# A nanobody on a bacterial nucleotidyltransferase domain: questions and answers

Target, a polymerase beta nucleotidyltransferase domain-containing protein from Bacteria: MVSDQETISSWRMKAIKEKMLLKESRERAKKIAKKCALHLAKKYRIKKAYLIGSSVGMSTFHHYSDIDLLIVGLKPELYFRALAEIYRFLPKGSELDLIPWEDAHEEIKERATTEGEILYEKPL

Binder, the starting nanobody (VHH): EVQLVESGGGLVQAGESLRLSCAASGSIAGIHMYGWYRQPPGKQREGVAAIIGGDNMEYAESVKGRFAISKANAKNTVYLQMNSLRPEDTAVYYCKVRGTEGRYWGQGTQVTVSS

This is the structural model for those sequences.
């Protein structure tokens, strides 16, 4: 007869492992987002980049967390060129949104400034 | 539970036109981007056209002058007019809408352009 203590320990270890995998996935996504922001800063002279997303901290995150970048100062005519270049940093199966600040809904801007992470800000 | 449904794909000859439609089944809050993307056979999905903000329309270089994106707000529908089609335009075409609650993707519609 398998003890209840062994069964409970097995479930606890599985839950700990799943939390660790989620944390690793989020950290990987943040590293990729930082690379994207720095690339845009170098080649597209953006003013600021926020990492945002309704998926940040959600239990539905998997191996590849979605990346939502809110970008200040990206010229509109360069949108798809910039997008294509930063897509190269994404692992297979990842999603990325590139959101121009100048066209973003006020709710998204408010969440970025209160809950988001600044990945880049151009020096004065 | 909002769904996006593409239609208008098919098989056409090079030089012909197609018009894709993408209809939303309900309201999406705070829309600030409508887009068309495509995935060519064996390649990564790529952006084609977008309406960003109100009326700022942007296009990938490979489709400028041939494709036109538009919307009909009263019908919750976005369109892609594709003229002078080439075999290189062969792909599954996807509609995307970005609102304050997240992003929504359609199921895709196949466009095949034969020479």
């Amino acid at each position: 007869m398998v003890s209840d203590q062994e069964t409970i320990s097995s479930w606890r270890m599985k839950a700990i492992k799943e939390k660790m995998l989620l944390k690793e996935s989020r950290e990987r996504a943040k590293k990729i987002a930082k690379k994207c922001a720095l690339h845009l800063a170098k080649k597209y002279r953006i003013k600021k980049a926020y990492l945002i997303g309704s998926s940040v901290g959600m239990s539905t995150f998997h191996h590849y967390s979605d990346i939502d970048l809110l970008i200040v100062g990206l010229k509109p005519e360069l949108y798809f060129r910039a997008l294509a270049e930063i897509y190269r940093f994404l692992p297979k199966g990842s999603e990325l949104d590139l959101i121009p600040w100048e066209d973003a809904h006020e709710e998204i801007k408010e969440r970025a400034t209160t809950e988001g992470e600044i990945l880049y800000e151009k020096p004065l | 539970e909002v769904q996006l449904v593409e239609s208008g794909g098919g098989l056409v000859q090079a030089g012909e036109s197609l018009r894709l439609s993408c209809a939303a089944s309900g309201s999406i809050a705070g829309i600030h981007m409508y887009g068309w993307y495509r995935q060519p056979p064996g390649k990564q999905r790529e952006g084609v056209a977008a309406i960003i903000g109100g009326d700022n329309m942007e296009y990938a270089e490979s489709v400028k002058g041939r494709f036109a994106i538009s919307k009909a707000n009263a019908k919750n529908t976005v369109y892609l007019q594709m003229n002078s089609l080439r075999p290189e335009d062969t792909a599954v075409y996807y509609c995307k809408v970005r609102g304050t609650e997240g992003r929504y993707w359609g199921q895709g519609t196949q466009v095949t352009v034969s020479s």

Residues are numbered sequentially along each chain, not by an antibody scheme. The structures and the outcomes below are all computed, not measured, so any of them may be mistaken.

The site on the target has three neighbouring parts. One is an acidic patch on strands and a loop: Asp66, Asp68, Glu95 and Asp97. The second is a greasy helix face with Pro76, Tyr79, Phe80 and Leu83. The third runs from the loop of Asp103, Ala104 and His105 to a helix carrying Ile108 and Arg111. In the starting model, the binder's CDR3 places Lys96, Arg98 and Arg103 at the acidic patch. CDR2 lies over the helix face through Ala50, Ile52 and Glu58, and CDR1 reaches Ala104 and Ile108 through His32.

Each design below changes the current lead, which is the best design so far by prediction.

## 1. I52F and E58D

Q: Two CDR2 positions change together. Would I52F with E58D likely compromise the hold of the binder on the target?

A: Unlikely; the predicted hold tightens, and both mutations enter the current lead. Phe52 keeps the neighbours Ile52 had: Tyr79, Pro100 and Asp103. Glu58 rested against Pro76 and Phe80; the shorter Asp58 also reaches Glu77 and Tyr79, and its side chain hydrogen-bonds to the backbone of Tyr79 and Phe80. An aromatic ring beside Tyr79 plausibly helps, but the two changes are not separated.

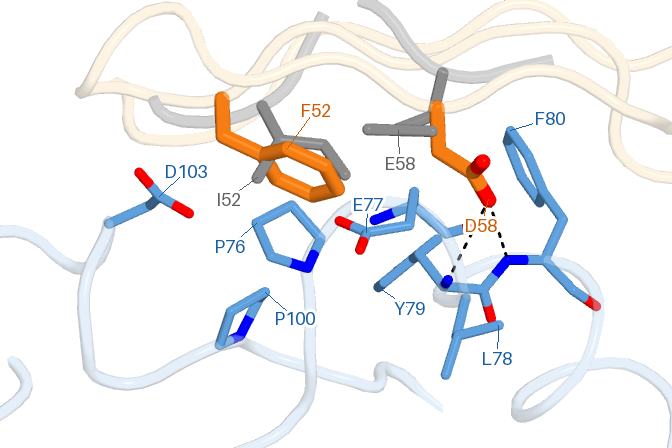
Close-up of I52F and E58D, with the old side chains in gray, the new ones in orange and target residues including Pro76, Tyr79, Phe80, Pro100 and Asp103 in blue. Dashes in these pictures mark polar contacts in a single prediction; a bond that most other predictions lack is treated as absent in the text.

## 2. F52L and N56F

Q: Again both mutations are in CDR2. Where does the variant with F52L and N56F land relative to the current lead?

A: Far below it, by prediction, so the lead is unchanged. Leu52 keeps Tyr79 but loses Pro100 and Asp103. Asn56 touched Pro76 and hydrogen-bonded to Asp103; Phe56 touches Pro76 and Glu77 and has no such bond. Gly54's backbone hydrogen bond to Asp103 goes too. A likely reason is that two nonpolar side chains leave Asp103 without a polar partner, though either mutation could be the costlier one.

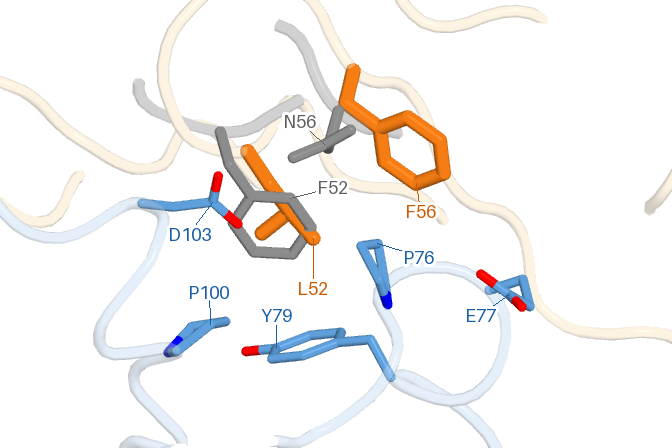
Close-up of F52L and N56F, with target residues including Pro76, Glu77, Tyr79, Pro100 and Asp103.

## 3. G54P and R103L

Q: One mutation is in CDR2 and the other in CDR3. Which direction does binding move with G54P and R103L?

A: Nowhere, in the prediction; it stays about flat, and the lead is kept as it was. Pro54 loses the backbone hydrogen bond that Gly54 made to Asp103. Arg103 had salt bridges with Asp66, Asp68, Glu95 and Asp97, while Leu103 only rests against Asp97. So much lost contact would suggest a weaker design, and the new contacts, His32 with His105 and Arg98 with Ile99, do not clearly explain the level result.

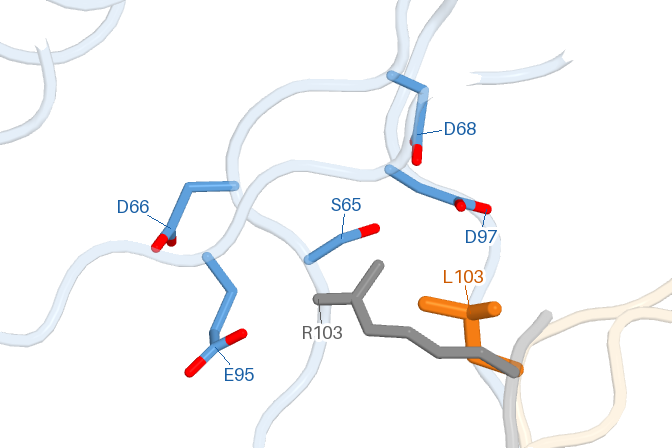
Close-up of R103L, with target residues Ser65, Asp66, Asp68, Glu95 and Asp97.

## 4. G30E and N56E

Q: A glutamate goes into CDR1 and another into CDR2. True or false: compared with the current lead, G30E with N56E changes binding to the target very little.

A: False; predicted binding deteriorates by a large margin, and neither mutation is kept. Gly30 only grazed His105; Glu30 lies against His105 and Glu107, with its negative charge close to that of Glu107. Glu56 stays beside Pro76 but lacks Asn56's hydrogen bond to Asp103. New hydrogen bonds from Ile31 and His32 to His105 do not rescue the design. Repulsion between like charges is a reasonable suspect, though the pair was tried only together.

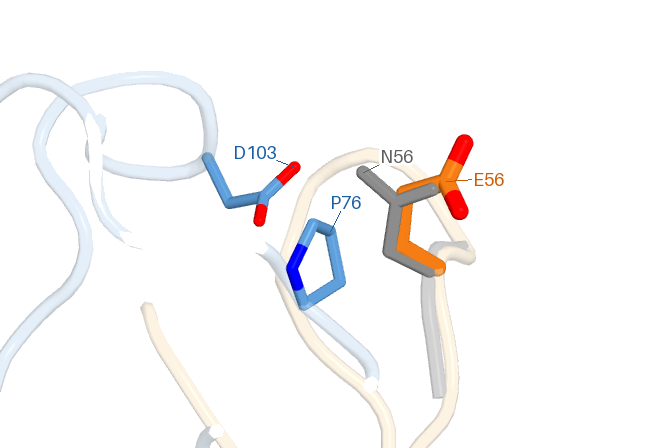
Close-up of N56E, with target residues Pro76 and Asp103.

## 5. G30S, N56D and T100I

Q: Three loops change at once, one residue in each CDR. What is the verdict on G30S, N56D and T100I?

A: Neutral, as predicted; the lead stays as it was. Ser30 gains contact with His105. Asp56 keeps Pro76 but swaps a hydrogen bond to Asp103 for a like charge near it. Thr100 touched His105, Glu107 and Ile108 and made a backbone hydrogen bond to Arg111; Ile100 touches Glu107, Ile108 and Arg111 without that bond. Gains and losses may offset each other, but the contacts cannot show which mutation does what.

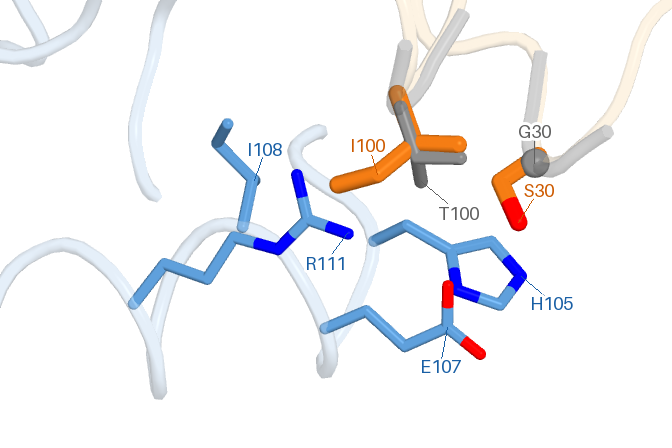
Close-up of G30S and T100I, with target residues His105, Glu107, Ile108 and Arg111.

## 6. G54N and Y59F

Q: Both positions are in CDR2. Would G54N with Y59F likely compromise the hold of the binder on the target?

A: Unlikely; the predicted hold stays about the same, and the lead does not change. Gly54 used its backbone to hydrogen-bond to Asp103, whereas Asn54 makes a hydrogen bond and closer contact there. Residue 59 is at the edge of the interface, just within reach of Phe80 as Tyr or Phe. One polar link to Asp103 probably stands in for another.

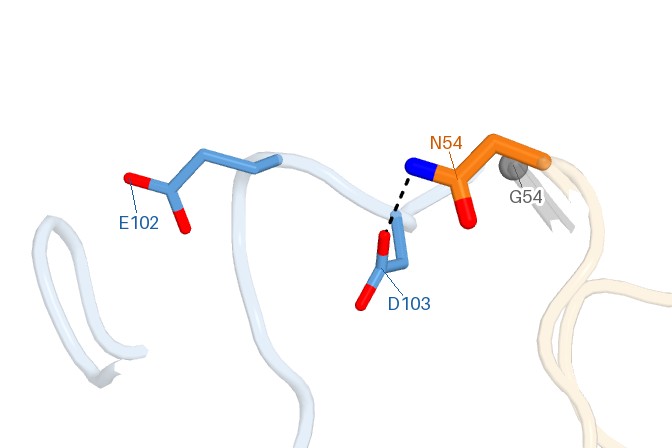
Close-up of G54N, with target residues Glu102 and Asp103.

## 7. G54Q, N56W and R98I

Q: Two CDR2 mutations join one in CDR3. Where does the variant with G54Q, N56W and R98I land relative to the current lead?

A: Well below it, by prediction, and none of the three is kept. Gln54 and Trp56 both lose their hydrogen bonds to Asp103, though Trp56 still rests against Pro76. Arg98 had salt bridges with Asp68 and Asp97; Ile98 turns to Ile99 instead. Arg103 also loses its bridges to Asp66 and Asp68. Isoleucine has nothing polar to offer the aspartates, which may contribute, but the three changes cannot be told apart.

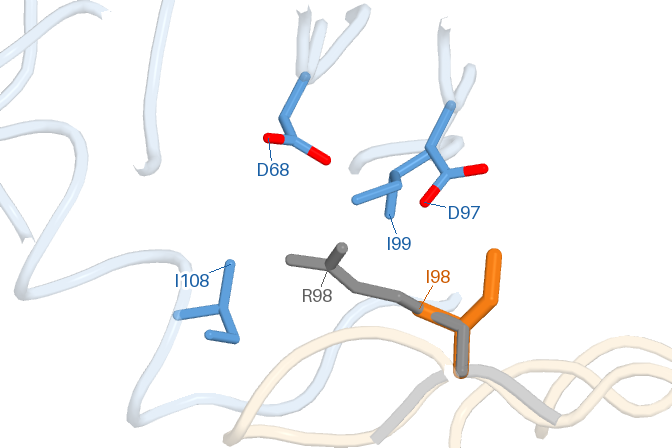
Close-up of R98I, with target residues Asp68, Asp97, Ile99 and Ile108.

## 8. G30L, G54D and D58G

Q: One CDR1 mutation comes with two in CDR2. Which direction does binding move with G30L, G54D and D58G?

A: Downward, in the prediction, so the lead stands. Leu30 gains contact with His105 and Glu107. Asp54 puts a negative charge near Asp103 in place of a backbone hydrogen bond. Gly58 loses Asp58's hydrogen bonds to the backbone of Tyr79 and Phe80 and nearly all its contact with the helix. With no side chain, glycine probably leaves that spot poorly filled, though Asp54 may share the blame.

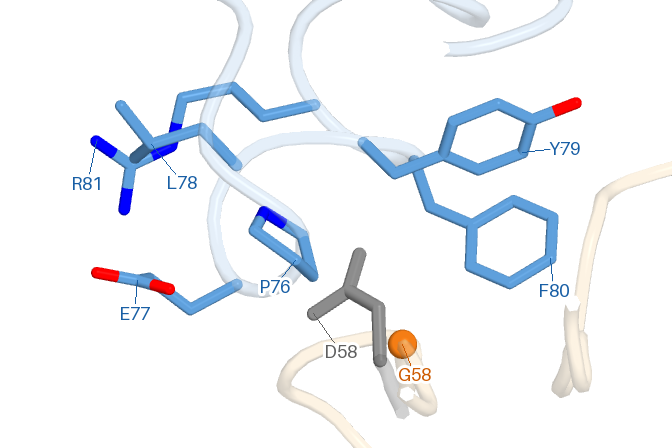
Close-up of D58G, with target residues including Pro76, Glu77, Tyr79 and Phe80.

## 9. K96A and R103W

Q: Both mutations are in CDR3, at the acidic patch. True or false: compared with the current lead, K96A with R103W changes binding to the target very little.

A: False; predicted binding deteriorates greatly, and the lead is untouched. Before the change, Lys96 had a salt bridge with Asp97, and Arg103 had bridges with Asp66, Asp68, Glu95 and Asp97. Afterwards the model cannot place the binder with confidence, so there are no new contacts to read. Removing two positive charges from an acidic patch may be part of the reason, but the share of each mutation is unknown.

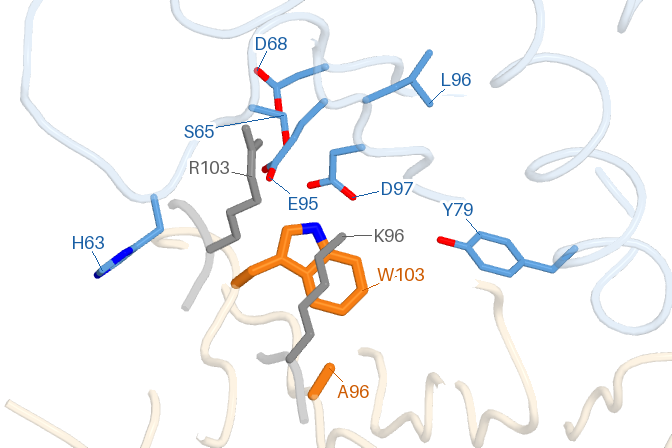
Close-up of K96A and R103W, with target residues including Asp68, Glu95 and Asp97.

## 10. N56K and D58V

Q: Two neighbouring parts of CDR2 change. What is the verdict on N56K and D58V?

A: Beneficial, as predicted; both mutations join the current lead. Lys56 rests against Pro76 and Asp103, replacing Asn56's hydrogen bond to Asp103 with a positive charge nearby. Val58 gives up Asp58's hydrogen bonds but stays against Pro76, Tyr79 and Phe80. Gly54's backbone bond to Asp103 and Met33's contact with Tyr79 are lost. A nonpolar side chain probably suits this greasy helix face, and a positive one suits Asp103, but the two were not tested apart.

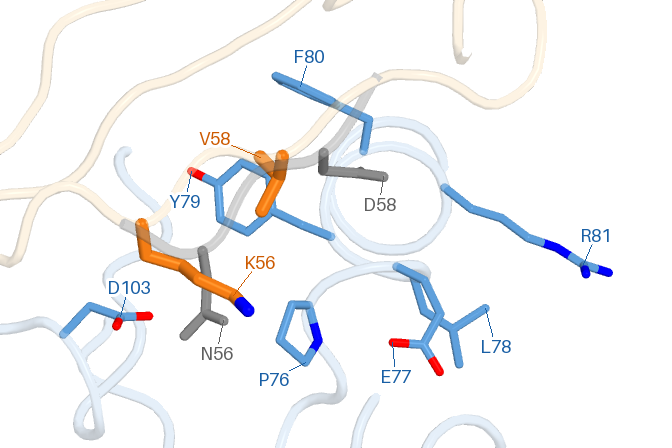
Close-up of N56K and D58V, with target residues including Pro76, Tyr79, Phe80 and Asp103.

## 11. R98K and E101S

Q: Both mutations are in CDR3. Would R98K with E101S likely compromise the hold of the binder on the target?

A: Unlikely; the predicted hold stays about the same, and the lead is unchanged. Lys98 keeps Arg98's salt bridges with Asp68 and Asp97. Residue 101 has no steady contact with the target before or after. Elsewhere, Arg103 gains a bridge to Glu95 while Ala50 loses Phe80. Keeping the positive charge at 98 is the likely reason little changes.

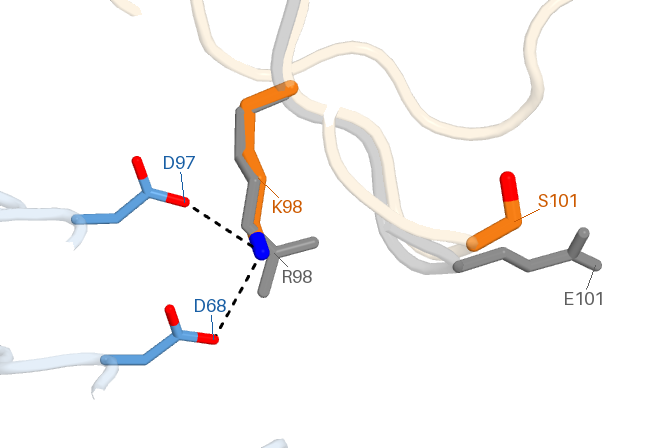
Close-up of R98K and E101S, with target residues Asp68 and Asp97.

## 12. H32N, G54P and R98S

Q: Each CDR takes one mutation. Where does the variant with H32N, G54P and R98S land relative to the current lead?

A: About on par, by prediction, so the lead stays. His32 lay against Ile99, His105 and Ile108; Asn32 instead hydrogen-bonds to the backbone of His105. Residue 54 has no steady contact as Gly or Pro. Ser98 replaces two salt bridges with one hydrogen bond to Asp97. That remaining polar link may soften the loss of charge, but the contacts do not fully explain the result.

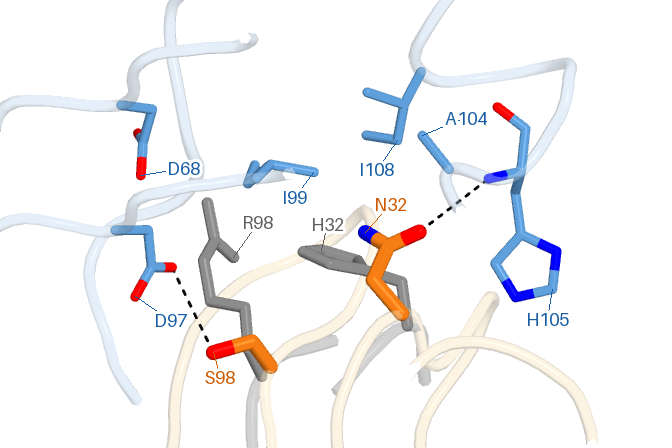
Close-up of H32N and R98S, with target residues including Asp68, Asp97, His105 and Ile108.

## 13. I31L and H32L

Q: Two adjacent CDR1 residues both become leucine. Which direction does binding move with I31L and H32L?

A: Upward, in the prediction, and both mutations enter the current lead. Ile31's backbone hydrogen bond to His105 disappears, but Gly30 now makes one to the same residue. Leu32 keeps His105 and Ile108 and gives up Ile99. A nonpolar side chain beside Ile108 is a plausible gain, although I31L may also contribute.

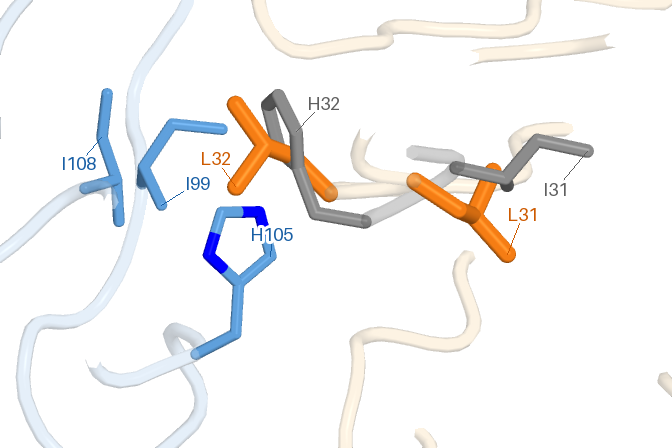
Close-up of I31L and H32L, with target residues Ile99, His105 and Ile108.

## 14. F52L and R103P

Q: One mutation is in CDR2, the other in CDR3. True or false: compared with the current lead, F52L with R103P changes binding to the target very little.

A: False; predicted binding deteriorates, and the lead is kept. Leu52 holds Tyr79 and Asp103 but loses Pro100. Arg103 had salt bridges with Asp66, Asp68 and Asp97, while Pro103 rests against Tyr64 and Ser65. Lys56 gains a salt bridge with Asp103, without making up the difference. Proline brings no charge to the acidic patch, but neither did Leu103 in the level design 3, so lost charge alone may not be the answer.

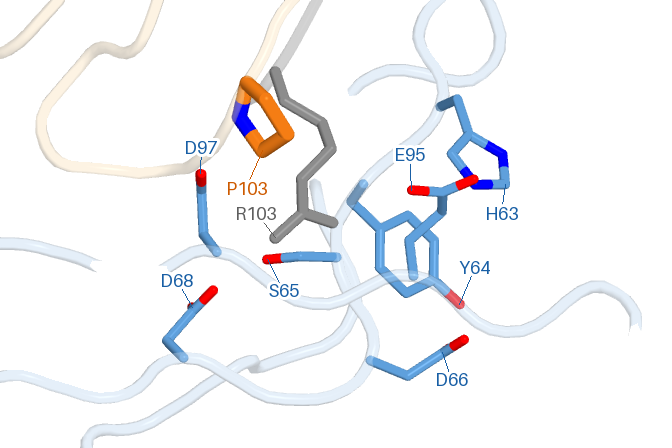
Close-up of R103P, with target residues including Tyr64, Ser65, Asp66, Asp68 and Asp97.

## 15. G53A, G54S and R98K

Q: Two adjacent CDR2 glycines change along with Arg98 in CDR3. What is the verdict on G53A, G54S and R98K?

A: Beneficial, as predicted; all three mutations join the current lead. Ala53, like Gly53, has only marginal contact with Asp103. Ser54 goes from a similar graze to two hydrogen bonds with Asp103, one of them backbone to backbone. Lys98 keeps the bridges to Asp68 and Asp97. The new polar links at Ser54 are the clearest change and a likely source of the gain, though no variant isolates them.

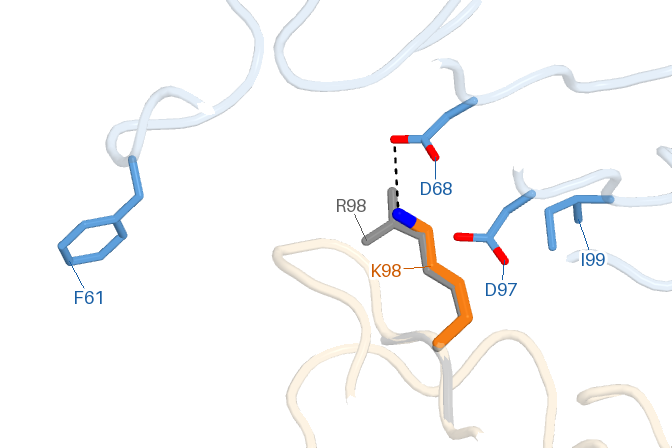
Close-up of R98K, with target residues Phe61, Asp68, Asp97 and Ile99.

## 16. G30D and R103D

Q: An aspartate goes into CDR1 and another into CDR3. Would G30D with R103D likely compromise the hold of the binder on the target?

A: Yes, it likely would; predicted binding is worse, and the lead remains. Asp30 gains a salt bridge with Arg111 but sits near the like charge of Glu107, and Gly30's backbone bond to His105 is lost. Asp103 replaces a web of salt bridges with negative charge close to Asp68 and Asp97. Repulsion there is the likely problem, with Asp30's share unknown.

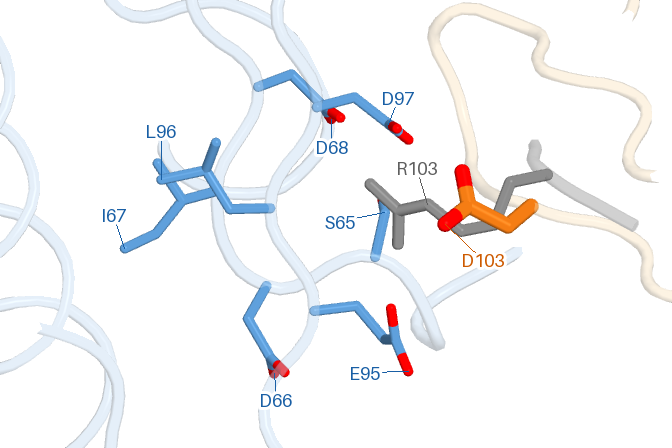
Close-up of R103D, with target residues including Asp66, Asp68, Glu95 and Asp97.

## 17. A50H and S54N

Q: Both mutations are in CDR2. Where does the variant with A50H and S54N land relative to the current lead?

A: About on par, by prediction, so neither mutation is adopted. Ala50 only grazed Phe80; His50 lies against Tyr79 and Phe80 and hydrogen-bonds to Tyr79. Asn54 keeps one hydrogen bond to Asp103 but loses the backbone pairing. Lys98 also loses its bridge to Asp97. The new contacts at 50 may be offset by losses elsewhere.

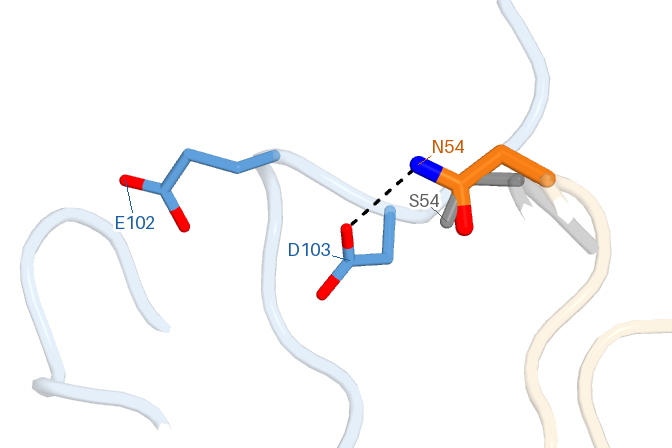
Close-up of S54N, with target residues Glu102 and Asp103.

## The best design

The lead after design 15 is the best overall, and is predicted to be far better than the start. It carries I31L, H32L, I52F, G53A, G54S, N56K, E58V and R98K.

Final binder: EVQLVESGGGLVQAGESLRLSCAASGSIAGLLMYGWYRQPPGKQREGVAAIFASDKMVYAESVKGRFAISKANAKNTVYLQMNSLRPEDTAVYYCKVKGTEGRYWGQGTQVTVSS

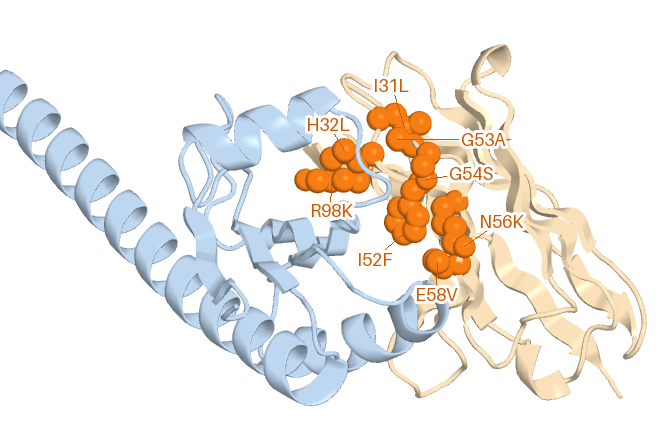
The whole final complex, with the target in pale blue, the binder in pale orange and the side chains that differ from the start as orange spheres.

## What this target wants from a binder

The predictions favor positive side chains at the acidic patch. In the best design Lys96, Lys98 and Arg103 form salt bridges there. At 98, lysine serves as well as arginine; serine came out level in company, while isoleucine appeared in a much weaker design. At 103, aspartate, proline and tryptophan all came with losses, yet leucine did not, so arginine is favored but not proven essential. Lys96 was changed only once, alongside Arg103.

Against the helix face, the predictions favor Phe52 and a compact nonpolar residue, Val58. Both designs that returned 52 to leucine fell, each with a second mutation, and glycine at 58 also came with a loss.

Near Asp103, Lys56 and Ser54 belong to the best design. Phe and Trp at 56 each came with large losses, as did Glu, but Asp did not, so the case against acids there is unsettled. Position 54 tolerates Asn and Pro; Gln and Asp appeared only in weaker designs.

By His105 and Ile108, Leu32 is favored, with Gly30 beside it. Both acids tried at 30 came with losses, as did leucine, while serine was level. Since most mutations were tried in company, these are leanings to test one at a time, not rules.